# An antibody Fv against a Micromonospora acyl carrier protein

An arginine on one of the target's helices sat in the middle of this site, with hydrophobic and acidic neighbours on either side. The target was an acyl carrier protein from Micromonospora, and the binder was an antibody Fv. All structures and binding changes described here were predicted by computation, and none was observed experimentally.

Target sequence: MDFENTKSVVMDIAKGLDIDVTKITESGDRFDDLDVDSLTVMDLISRVEVAFGIELPDSALNSIESVSGLVDYVAEATA

Starting Fv: VH: QVQLQQSGAELMKPGASVKISCKATGYTSTSPFYAWVKQRPGHGLEWIGEIYTKTGYANYNEKFKGKATFTADTSSNTAYMQLSSLTSEDSAVYYCARLELGKKMKIYWGQGTTLTVSS VL: DIQMTQTTSSLSASLGDRVTISCRASQDIYQLLNWYQQKPDGTVKLLIYYANNLYSGVPSRFSGSGSGTDYSLTISNLEQEDIATYFCQQFRKLPLTFGGGTKLEIK

Predicted complex (target, then binder):
Amino acid sequence: MDFENTKSVVMDIAKGLDIDVTKITESGDRFDDLDVDSLTVMDLISRVEVAFGIELPDSALNSIESVSGLVDYVAEATA
Amino acid sequence: QVQLQQSGAELMKPGASVKISCKATGYTSTSPFYAWVKQRPGHGLEWIGEIYTKTGYANYNEKFKGKATFTADTSSNTAYMQLSSLTSEDSAVYYCARLELGKKMKIYWGQGTTLTVSS
Amino acid sequence: DIQMTQTTSSLSASLGDRVTISCRASQDIYQLLNWYQQKPDGTVKLLIYYANNLYSGVPSRFSGSGSGTDYSLTISNLEQEDIATYFCQQFRKLPLTFGGGTKLEIK
């Protein structure tokens, strides 16, 4: 799956978890800046793992702090 | 009022394959996840895996890789699980569950499909 | 894999009782846990999501609590329709796993 399709899927899942994706360009895409708690971030990552047929190691979970960071990781993992 | 209707009970011989369907009605989401769950008597519930209908990708429990294959037909809002090379260990009730993303978590279960594999 | 343990497989109680069903994870699951009810006819329904959020349409006598590895489902003022088997499920890490279930019977 190419990068733009990957981003689109991740954004759809984030929106479906009630993350306000319309604010990303204005507020930045860090989870802290989007007022997303850690429970929702972990749920987002779990749903993305299923949606792309991948499994993220725990070390990656500690380094992903933004929506774009998640998209970059997924795009690399599915290349 | 989401409803999941699974296909009817199956009686199969060892070595055969079977395809169980799970049709959704009354839904408001067009890109759900479908999970499949196995329940044998005396063995609680086992997660077989999940498919995301928008991508068509699935994640399988390692225990069921090679046994189960998931597909989905978005035009009919129906998910499918195929079980191959059936053995008596595959005799169980199989559930589908539909996860709809939204502000509140929405999970709906089908009624279950009983599979009996006997020689 | 994350193992989910419900040490009580069967529980008998009286109408009006308060019962607590325990579920323990083999590692921290950060409250990424659901509780399900399976009626004797096989019908399965979500009761509690994210460890402590009551699902829509579920009676308020059901509640969930816990954090880390230790979680519980509490049913207050037990009613006849609460005869069922109760399962916890973690969704922190794939593969998703269920507890072994706790069958609740009313004397």
């Amino acid at each position: 799956m190419d990068f733009e399709n990957t981003k689109s899927v991740v954004m759809d899942i984030a929106k479906g978890l009630d993350i306000d994706v319309t604010k990303i360009t204005e507020s930045g895409d860090r989870f802290d800046d989007l007022d997303v708690d850690s429970l929702t971030v972990m749920d987002l990552i779990s749903r993305v793992e299923v949606a792309f047929g991948i499994e993220l190691p725990d070390s990656a979970l500690n380094s992903i702090e933004s929506v774009s960071g998640l998209v970059d990781y997924v795009a690399e993992a599915t290349a | 009022q989401v409803q999941l209707q699974q296909s009817g009970a199956e009686l199969m011989k060892p070595g055969a394959s079977v395809k169980i369907s799970c049709k959704a009605t009354g839904y408001t989401s067009t890109s759900p996840f479908y999970a499949w769950v196995k329940q044998r008597p005396g063995h609680g519930l086992e997660w077989i895996g999940e498919i995301y209908t928008k991508t068509g990708y699935a994640n399988y429990n390692e225990k069921f890789k090679g046994k189960a294959t998931f597909t989905a037909d978005t035009s009919s809002n129906t998910a499918y699980m195929q079980l191959s090379s059936l053995t008596s260990e595959d005799s169980a009730v199989y559930y589908c569950a539909r996860l709809e993303l939204g502000k509140k978590m929405k999970i709906y279960w089908g009624q279950g499909t009983t599979l009996t594999v006997s020689s | 894999d994350i193992q989910m343990t419900q040490t009580t497989s069967s529980l008998s109680a009286s109408l009006g009782d308060r019962v607590t069903i325990s579920c323990r994870a083999s590692q921290d699951i950060y409250q990424l846990l659901n509780w399900y009810q399976q009626k004797p006819d096989g019908t399965v329904k979500l009761l509690i999501y994210y460890a402590n959020n009551l699902y829509s349409g579920v009676p308020s006598r059901f509640s969930g609590s816990g954090s880390g590895t230790d979680y519980s489902l509490t049913i207050s003022n037990l009613e006849q329709e609460d005869i069922a088997t109760y399962f916890c499920q973690q969704f922190r890490k794939l593969p998703l796993t269920f507890g072994g279930g706790t069958k609740l019977e009313i004397k």

Binder residues carry H: for the heavy chain or L: for the light, and target residues have no prefix. Numbering is sequential along each chain and follows no antibody scheme. At the start, that arginine, R47, formed a salt bridge with H:E50 and lay against H:F33 and H:L99. Each step altered the best design so far, called the template.

## CDR-H2 and the surface around A51

Step 1 combined H:F33L, H:Y57I and L:L32Q. H:F33 had covered R47, V50 and A51, H:Y57 had touched M1, A51 and F52, and L:L32 had rested on L39, M42 and D43. The modelled interface deteriorated sharply, leaving no reliable pose. Shrinking or polarising several hydrophobic contacts may have cost too much, but no single change could be blamed.

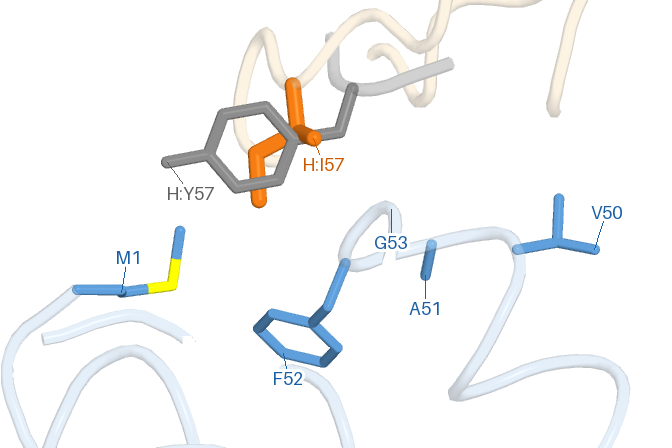
H:Y57I near M1, A51 and F52, with the old side chain gray, the new one orange and target residues blue. These views use one predicted model apiece and draw its polar contacts as dashes; the description keeps to bonds found in a majority of the models.

Step 2 again tried H:Y57I, at the tyrosine on M1, A51 and F52, now with H:K104E and L:F91G. H:K104 had no lasting contact, and L:F91 hydrogen-bonded to S46 through its backbone. This variant was predicted to bind more tightly and became the template. H:I57 lay on F52, H:E104 stayed clear of the target, and L:G91 kept the bond, which needs no side chain. H:N59 lost its bonds to the E49 and I54 backbones. These contacts did not explain the gain.

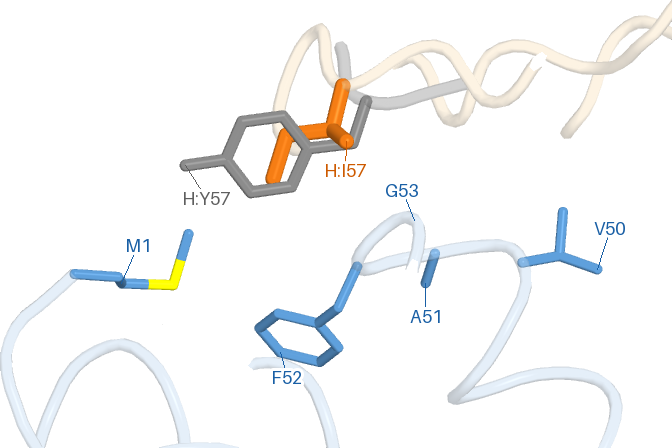
H:Y57I beside M1, A51 and F52.

Step 3 made only H:T55D, replacing a threonine that lay against M1 and V9. Predicted binding became much weaker, and no dependable pose emerged. A carboxylate was probably costly against these nonpolar side chains, especially on an acidic target.

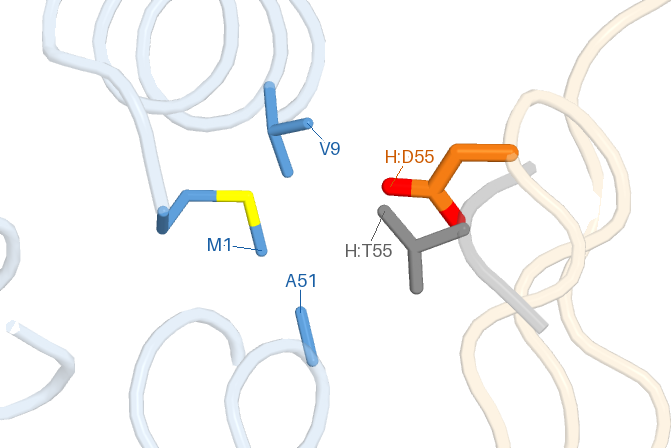
H:T55D with M1, V9 and A51.

Step 4 brought together H:Y52D, H:K54F and L:Y30G, at residues that had respectively covered A51, paired with D12 and touched M42. The modelled interface deteriorated severely, and the Fv could not be placed with confidence. Losing the tyrosine rings and putting acid beside A51 were plausible causes, though neither was isolated.

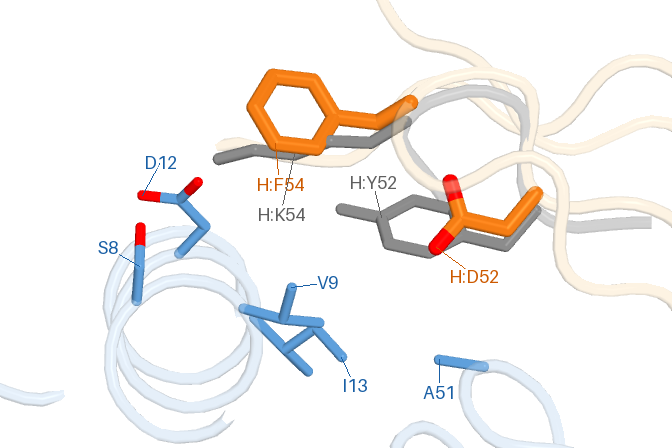
H:K54F and H:Y52D near V9, D12, I13 and A51.

## The light chain along L39 to V50

Step 5 made L:L32Y alone, at the leucine spanning L39, M42 and D43. The Fv was predicted to bind far more weakly and had no convincing pose. The likely reason was too little room for a long, rigid ring against this helix.

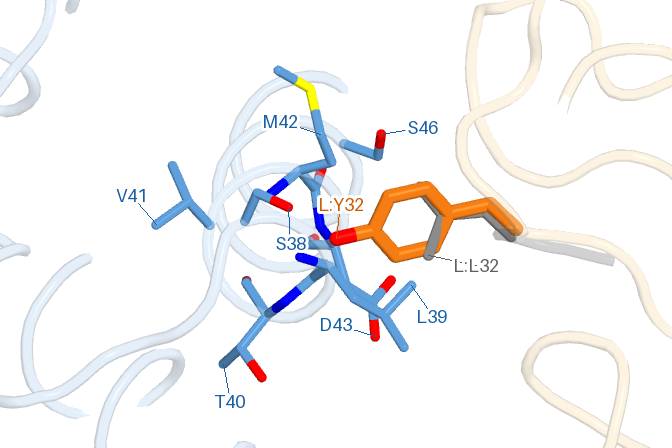
L:L32Y against L39, M42, D43 and S46.

Step 6 introduced H:L99F, H:G102L and L:Y30L. H:L99 had leaned on R47, H:G102 had made a backbone-to-backbone hydrogen bond with G16, and L:Y30 had touched M42. A large deterioration of the modelled interface followed, with no trustworthy pose. Added bulk in CDR-H3 may have prevented its close approach, although the light-chain change could also have contributed.

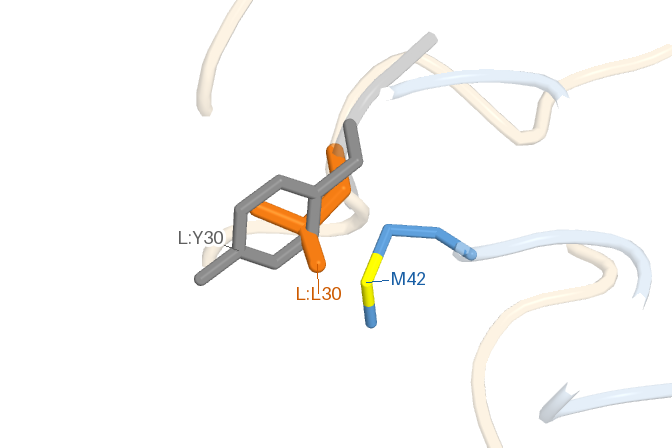
L:Y30L beside M42.

Step 7 tested H:Y52I, L:G91S and L:R92F. H:Y52 had lain on A51, and the L:G91 backbone had bonded to S46. L:R92 had touched M42 and L61, hydrogen-bonded to S46 and formed a salt bridge with E49. Predicted binding weakened. The Fv took a different pose, with L:F92 on D12, H:I52 grazing D43 and L:S91 out of contact. Phenylalanine could not reproduce the arginine's polar bonds, which may have helped release the original pose.

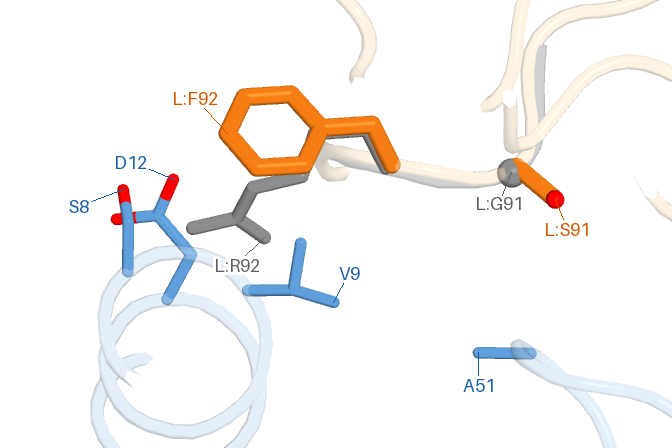
L:R92F and L:G91S with V9, D12 and A51.

Step 8 made H:Y52L, H:N59D and L:L94F. The tyrosine had covered A51, the asparagine had brushed E49, V50, G53 and I54, and the leucine had rested on V50. The modelled interface deteriorated greatly and gave no credible pose. Repulsion from E49, crowding at V50 and loss of the tyrosine were all possible reasons.

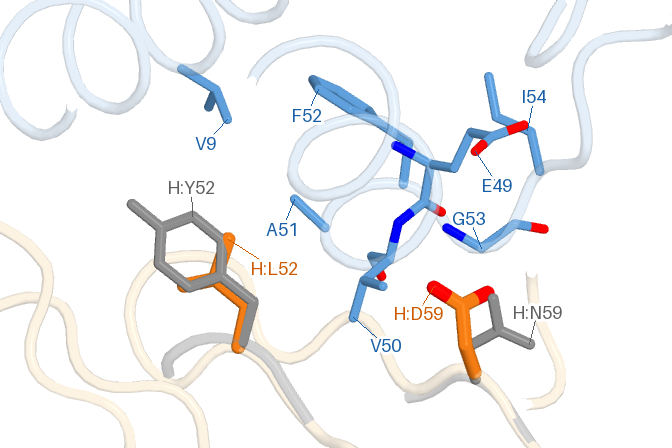
H:N59D and H:Y52L near E49, V50, A51 and I54.

Step 9 combined H:I57V, L:Q31L and L:L32T. H:I57 had touched F52, L:Q31 had skimmed L39, and L:L32 had covered L39, M42 and D43. Predicted binding was essentially unchanged, so the template stayed. H:V57 met both A51 and F52, while L:L31 still only skimmed L39. L:T32 hardly reached M42, and L:R92 slipped off that residue. A smaller side chain at L:32 thus seemed tolerable, at least in this combination.

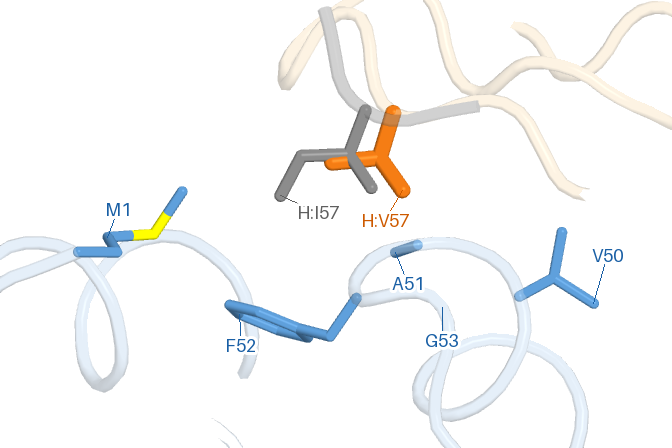
H:I57V beside A51 and F52.

Step 10 made the single change L:L96F, at a leucine with no persistent target contact. The modelled interface improved greatly, and this became the template. The phenylalanine reached V50, probably filling space that leucine had left open and burying more of that exposed hydrophobic side chain.

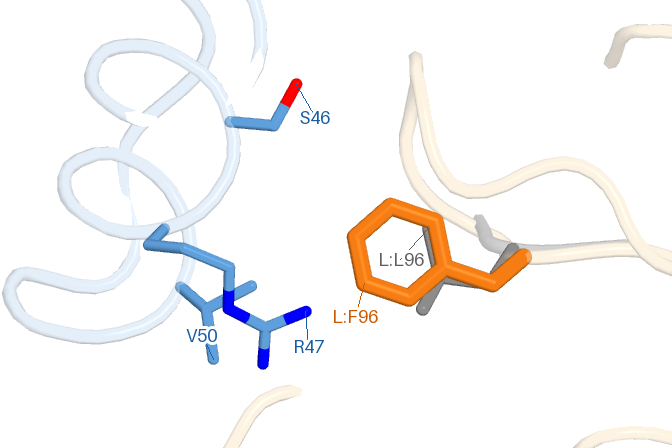
L:L96F with S46, R47 and V50.

## Polar contacts and the CDR-H3 patch

Step 11 introduced H:T55E, H:I57L and L:Y50F. In this template, H:T55 touched M1, V9 and A51 and hydrogen-bonded to the A51 backbone. H:I57 lay on A51 and F52, while L:Y50 lay on L39 and D43 and hydrogen-bonded to the latter. The variant was predicted to bind much more weakly. H:E55 kept V9 but brought its charge close to D12, H:L57 traded F52 for M1, and L:F50 stayed in place without its bond. L:L32 also left L39 and D43. Repulsion and the missing hydroxyls probably outweighed small gains elsewhere, such as a bond from the H:K103 backbone to D18.

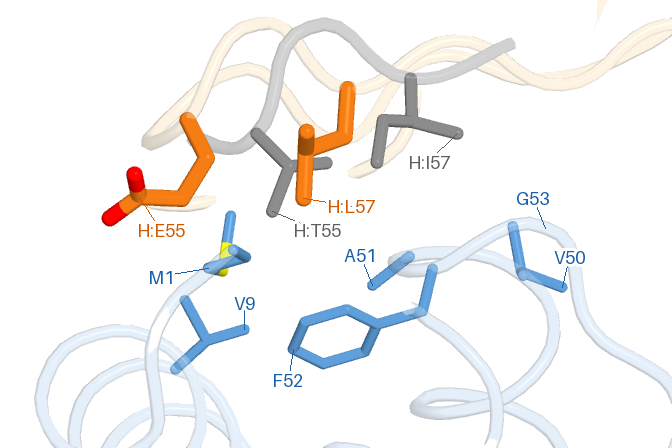
H:I57L and H:T55E near M1, V9, A51 and F52.

Step 12 made H:G102Y, L:Y50F and L:R92Y, at the residues bonded respectively to G16, to D43, and to S46 and E49. The modelled interface deteriorated markedly. In a different pose, H:Y102 had no stable contact, L:F50 lay on F52, G53 and T78, and L:Y92 met N5 and V9. Disturbing these polar anchors together probably removed what had oriented the Fv.

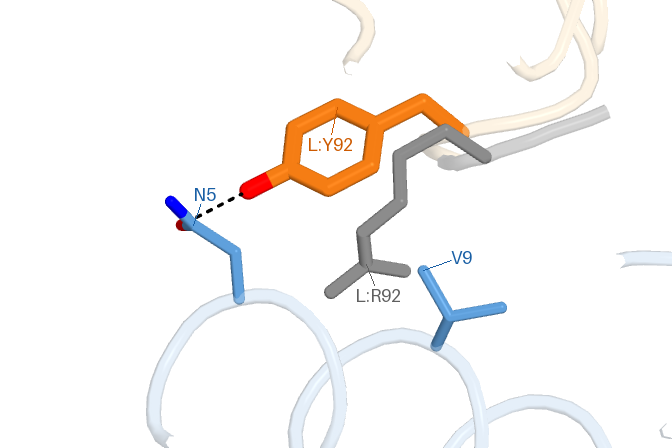
L:R92Y with N5 and V9.

Step 13 tried H:T55V, H:L99W and L:L32K. The threonine had bonded to A51 beside M1 and V9, H:L99 had touched R47, and L:L32 had spanned L39, M42 and D43. Predicted binding weakened greatly. H:V55 kept only V9, H:W99 remained on R47, and L:K32 touched M42 and bonded to S46. L:G91 lost its S46 bond, L:Y30 left M42, and L:R92 moved toward L56 and D58. Valine matches threonine's shape but lacks its hydroxyl, and the larger residues may have displaced neighbouring loops.

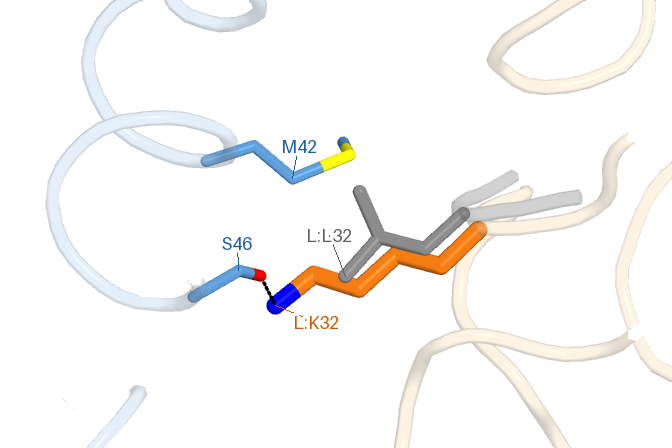
L:L32K beside M42 and S46.

Step 14 made only H:L101V, shortening a leucine that touched I13, G16 and R47. The Fv was predicted to bind more weakly. Valine contacted G16 and L17 but lost I13 and R47, suggesting that leucine's reach was needed to bridge the two helices.

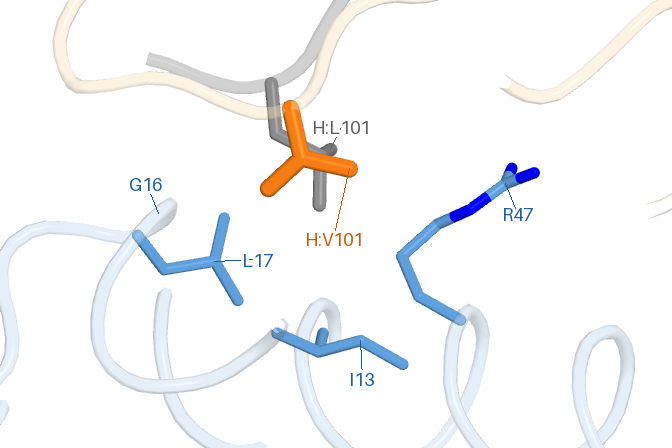
H:L101V among I13, G16, L17 and R47.

## The acidic rim

Step 15 combined H:I57V, L:I29V and L:G91D. H:I57 had rested on A51 and F52, L:I29 had no regular contact, and the L:G91 backbone had bonded to S46. The modelled interface held level, and the template was retained. All these positions behaved as before, consistent with a backbone contact at L:91 that could accept even an acidic side chain.

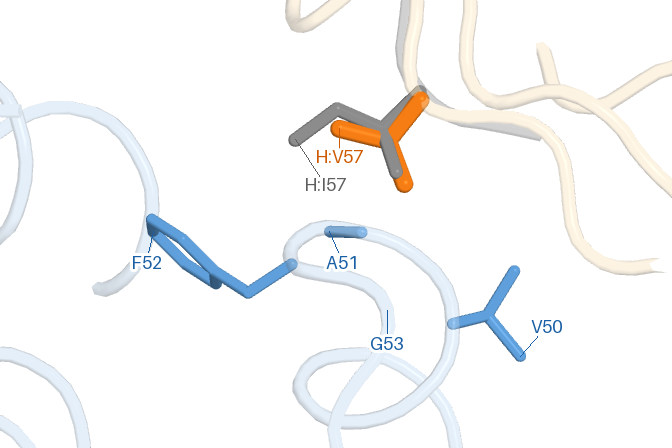
H:I57V next to V50, A51 and F52.

Step 16 made H:E50Y, H:K54R and L:L32S. H:E50 had paired with R47 and touched V50, H:K54 had paired with D12, and L:L32 had covered L39, M42 and D43. Predicted binding fell steeply. The pose shifted, carrying H:Y50 to M42, H:R54 to E49 and L:S32 to D37, and heavy-chain contacts with R47, I13 and V9 disappeared. Loss of the central salt bridge was a likely contributor, though it was not tested alone.

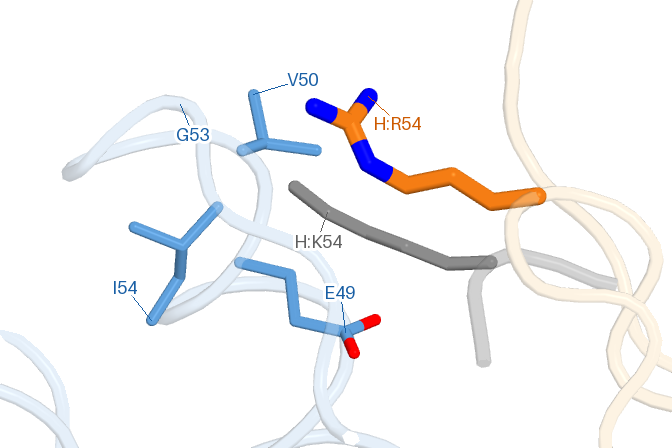
H:K54R near E49, V50 and I54.

Step 17 made L:K93H, replacing a lysine then paired with E55. Predicted binding stayed about the same, as did the template. Histidine hydrogen-bonded to D58, L:Y30 also reached D58, and L:R92 bonded to the L56 backbone. The new contacts apparently offset the lost salt bridge.

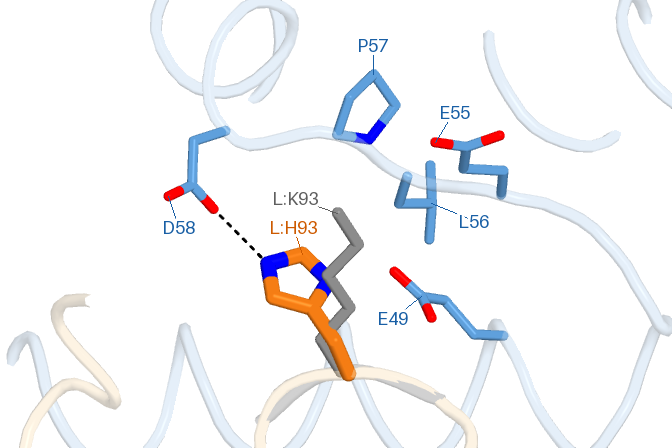
L:K93H with E55, L56 and D58.

Step 18 combined H:K54G, L:G91T and L:L94K. H:K54 had paired with D12, the L:G91 backbone had bonded to S46, and L:L94 had rested on V50. The modelled interface improved, and the variant became the template. H:G54 made no lasting contact, and L:T91 kept the S46 bond. L:K94 still lay on V50 and added hydrogen bonds to the E49 and I54 backbones. Lysine can lay its carbon chain on a nonpolar surface while its amine reaches backbone carbonyls, a plausible but unisolated source of the gain.

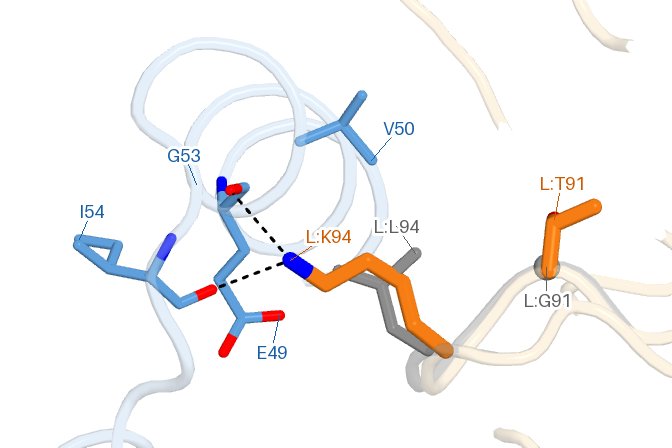
L:L94K and L:G91T near E49, V50 and I54.

## What the target wants

The best design came from step 18 and carried H:K54G, H:Y57I, H:K104E, L:F91T, L:L94K and L:L96F. It had a confidently modelled interface and was predicted to bind far more tightly than the starting Fv.

Resulting Fv: VH: QVQLQQSGAELMKPGASVKISCKATGYTSTSPFYAWVKQRPGHGLEWIGEIYTGTGIANYNEKFKGKATFTADTSSNTAYMQLSSLTSEDSAVYYCARLELGKEMKIYWGQGTTLTVSS VL: DIQMTQTTSSLSASLGDRVTISCRASQDIYQLLNWYQQKPDGTVKLLIYYANNLYSGVPSRFSGSGSGTDYSLTISNLEQEDIATYFCQQTRKKPFTFGGGTKLEIK

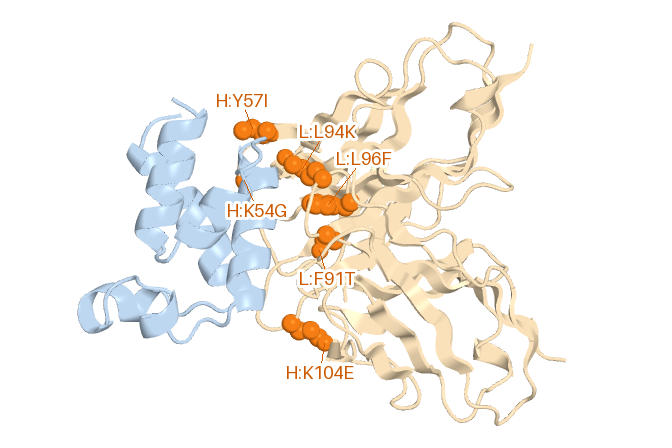
The whole complex, with the target pale blue, the binder pale orange and side chains that differ from the start as orange spheres.

The predictions favored enclosing V50, most clearly with phenylalanine at L:96, alongside H:F33 and the carbon chain of L:K94. They also favored leucine's reach at H:101, threonine at H:55 beside V9 and A51, and isoleucine or valine at H:57. On grouped evidence only, they supported keeping H:E50 and H:L99 against R47, H:Y52 on I13 and A51, H:G102 at G16, L:Y50 at D43 and L:R92 at E49.

There was latitude at L:91, which bonded through its backbone, and at L:93, and the D12 salt bridge appeared dispensable. The predictions weighed against acid at H:55, tyrosine at L:32 and valine at H:101, and less conclusively against added bulk at H:99 or H:102.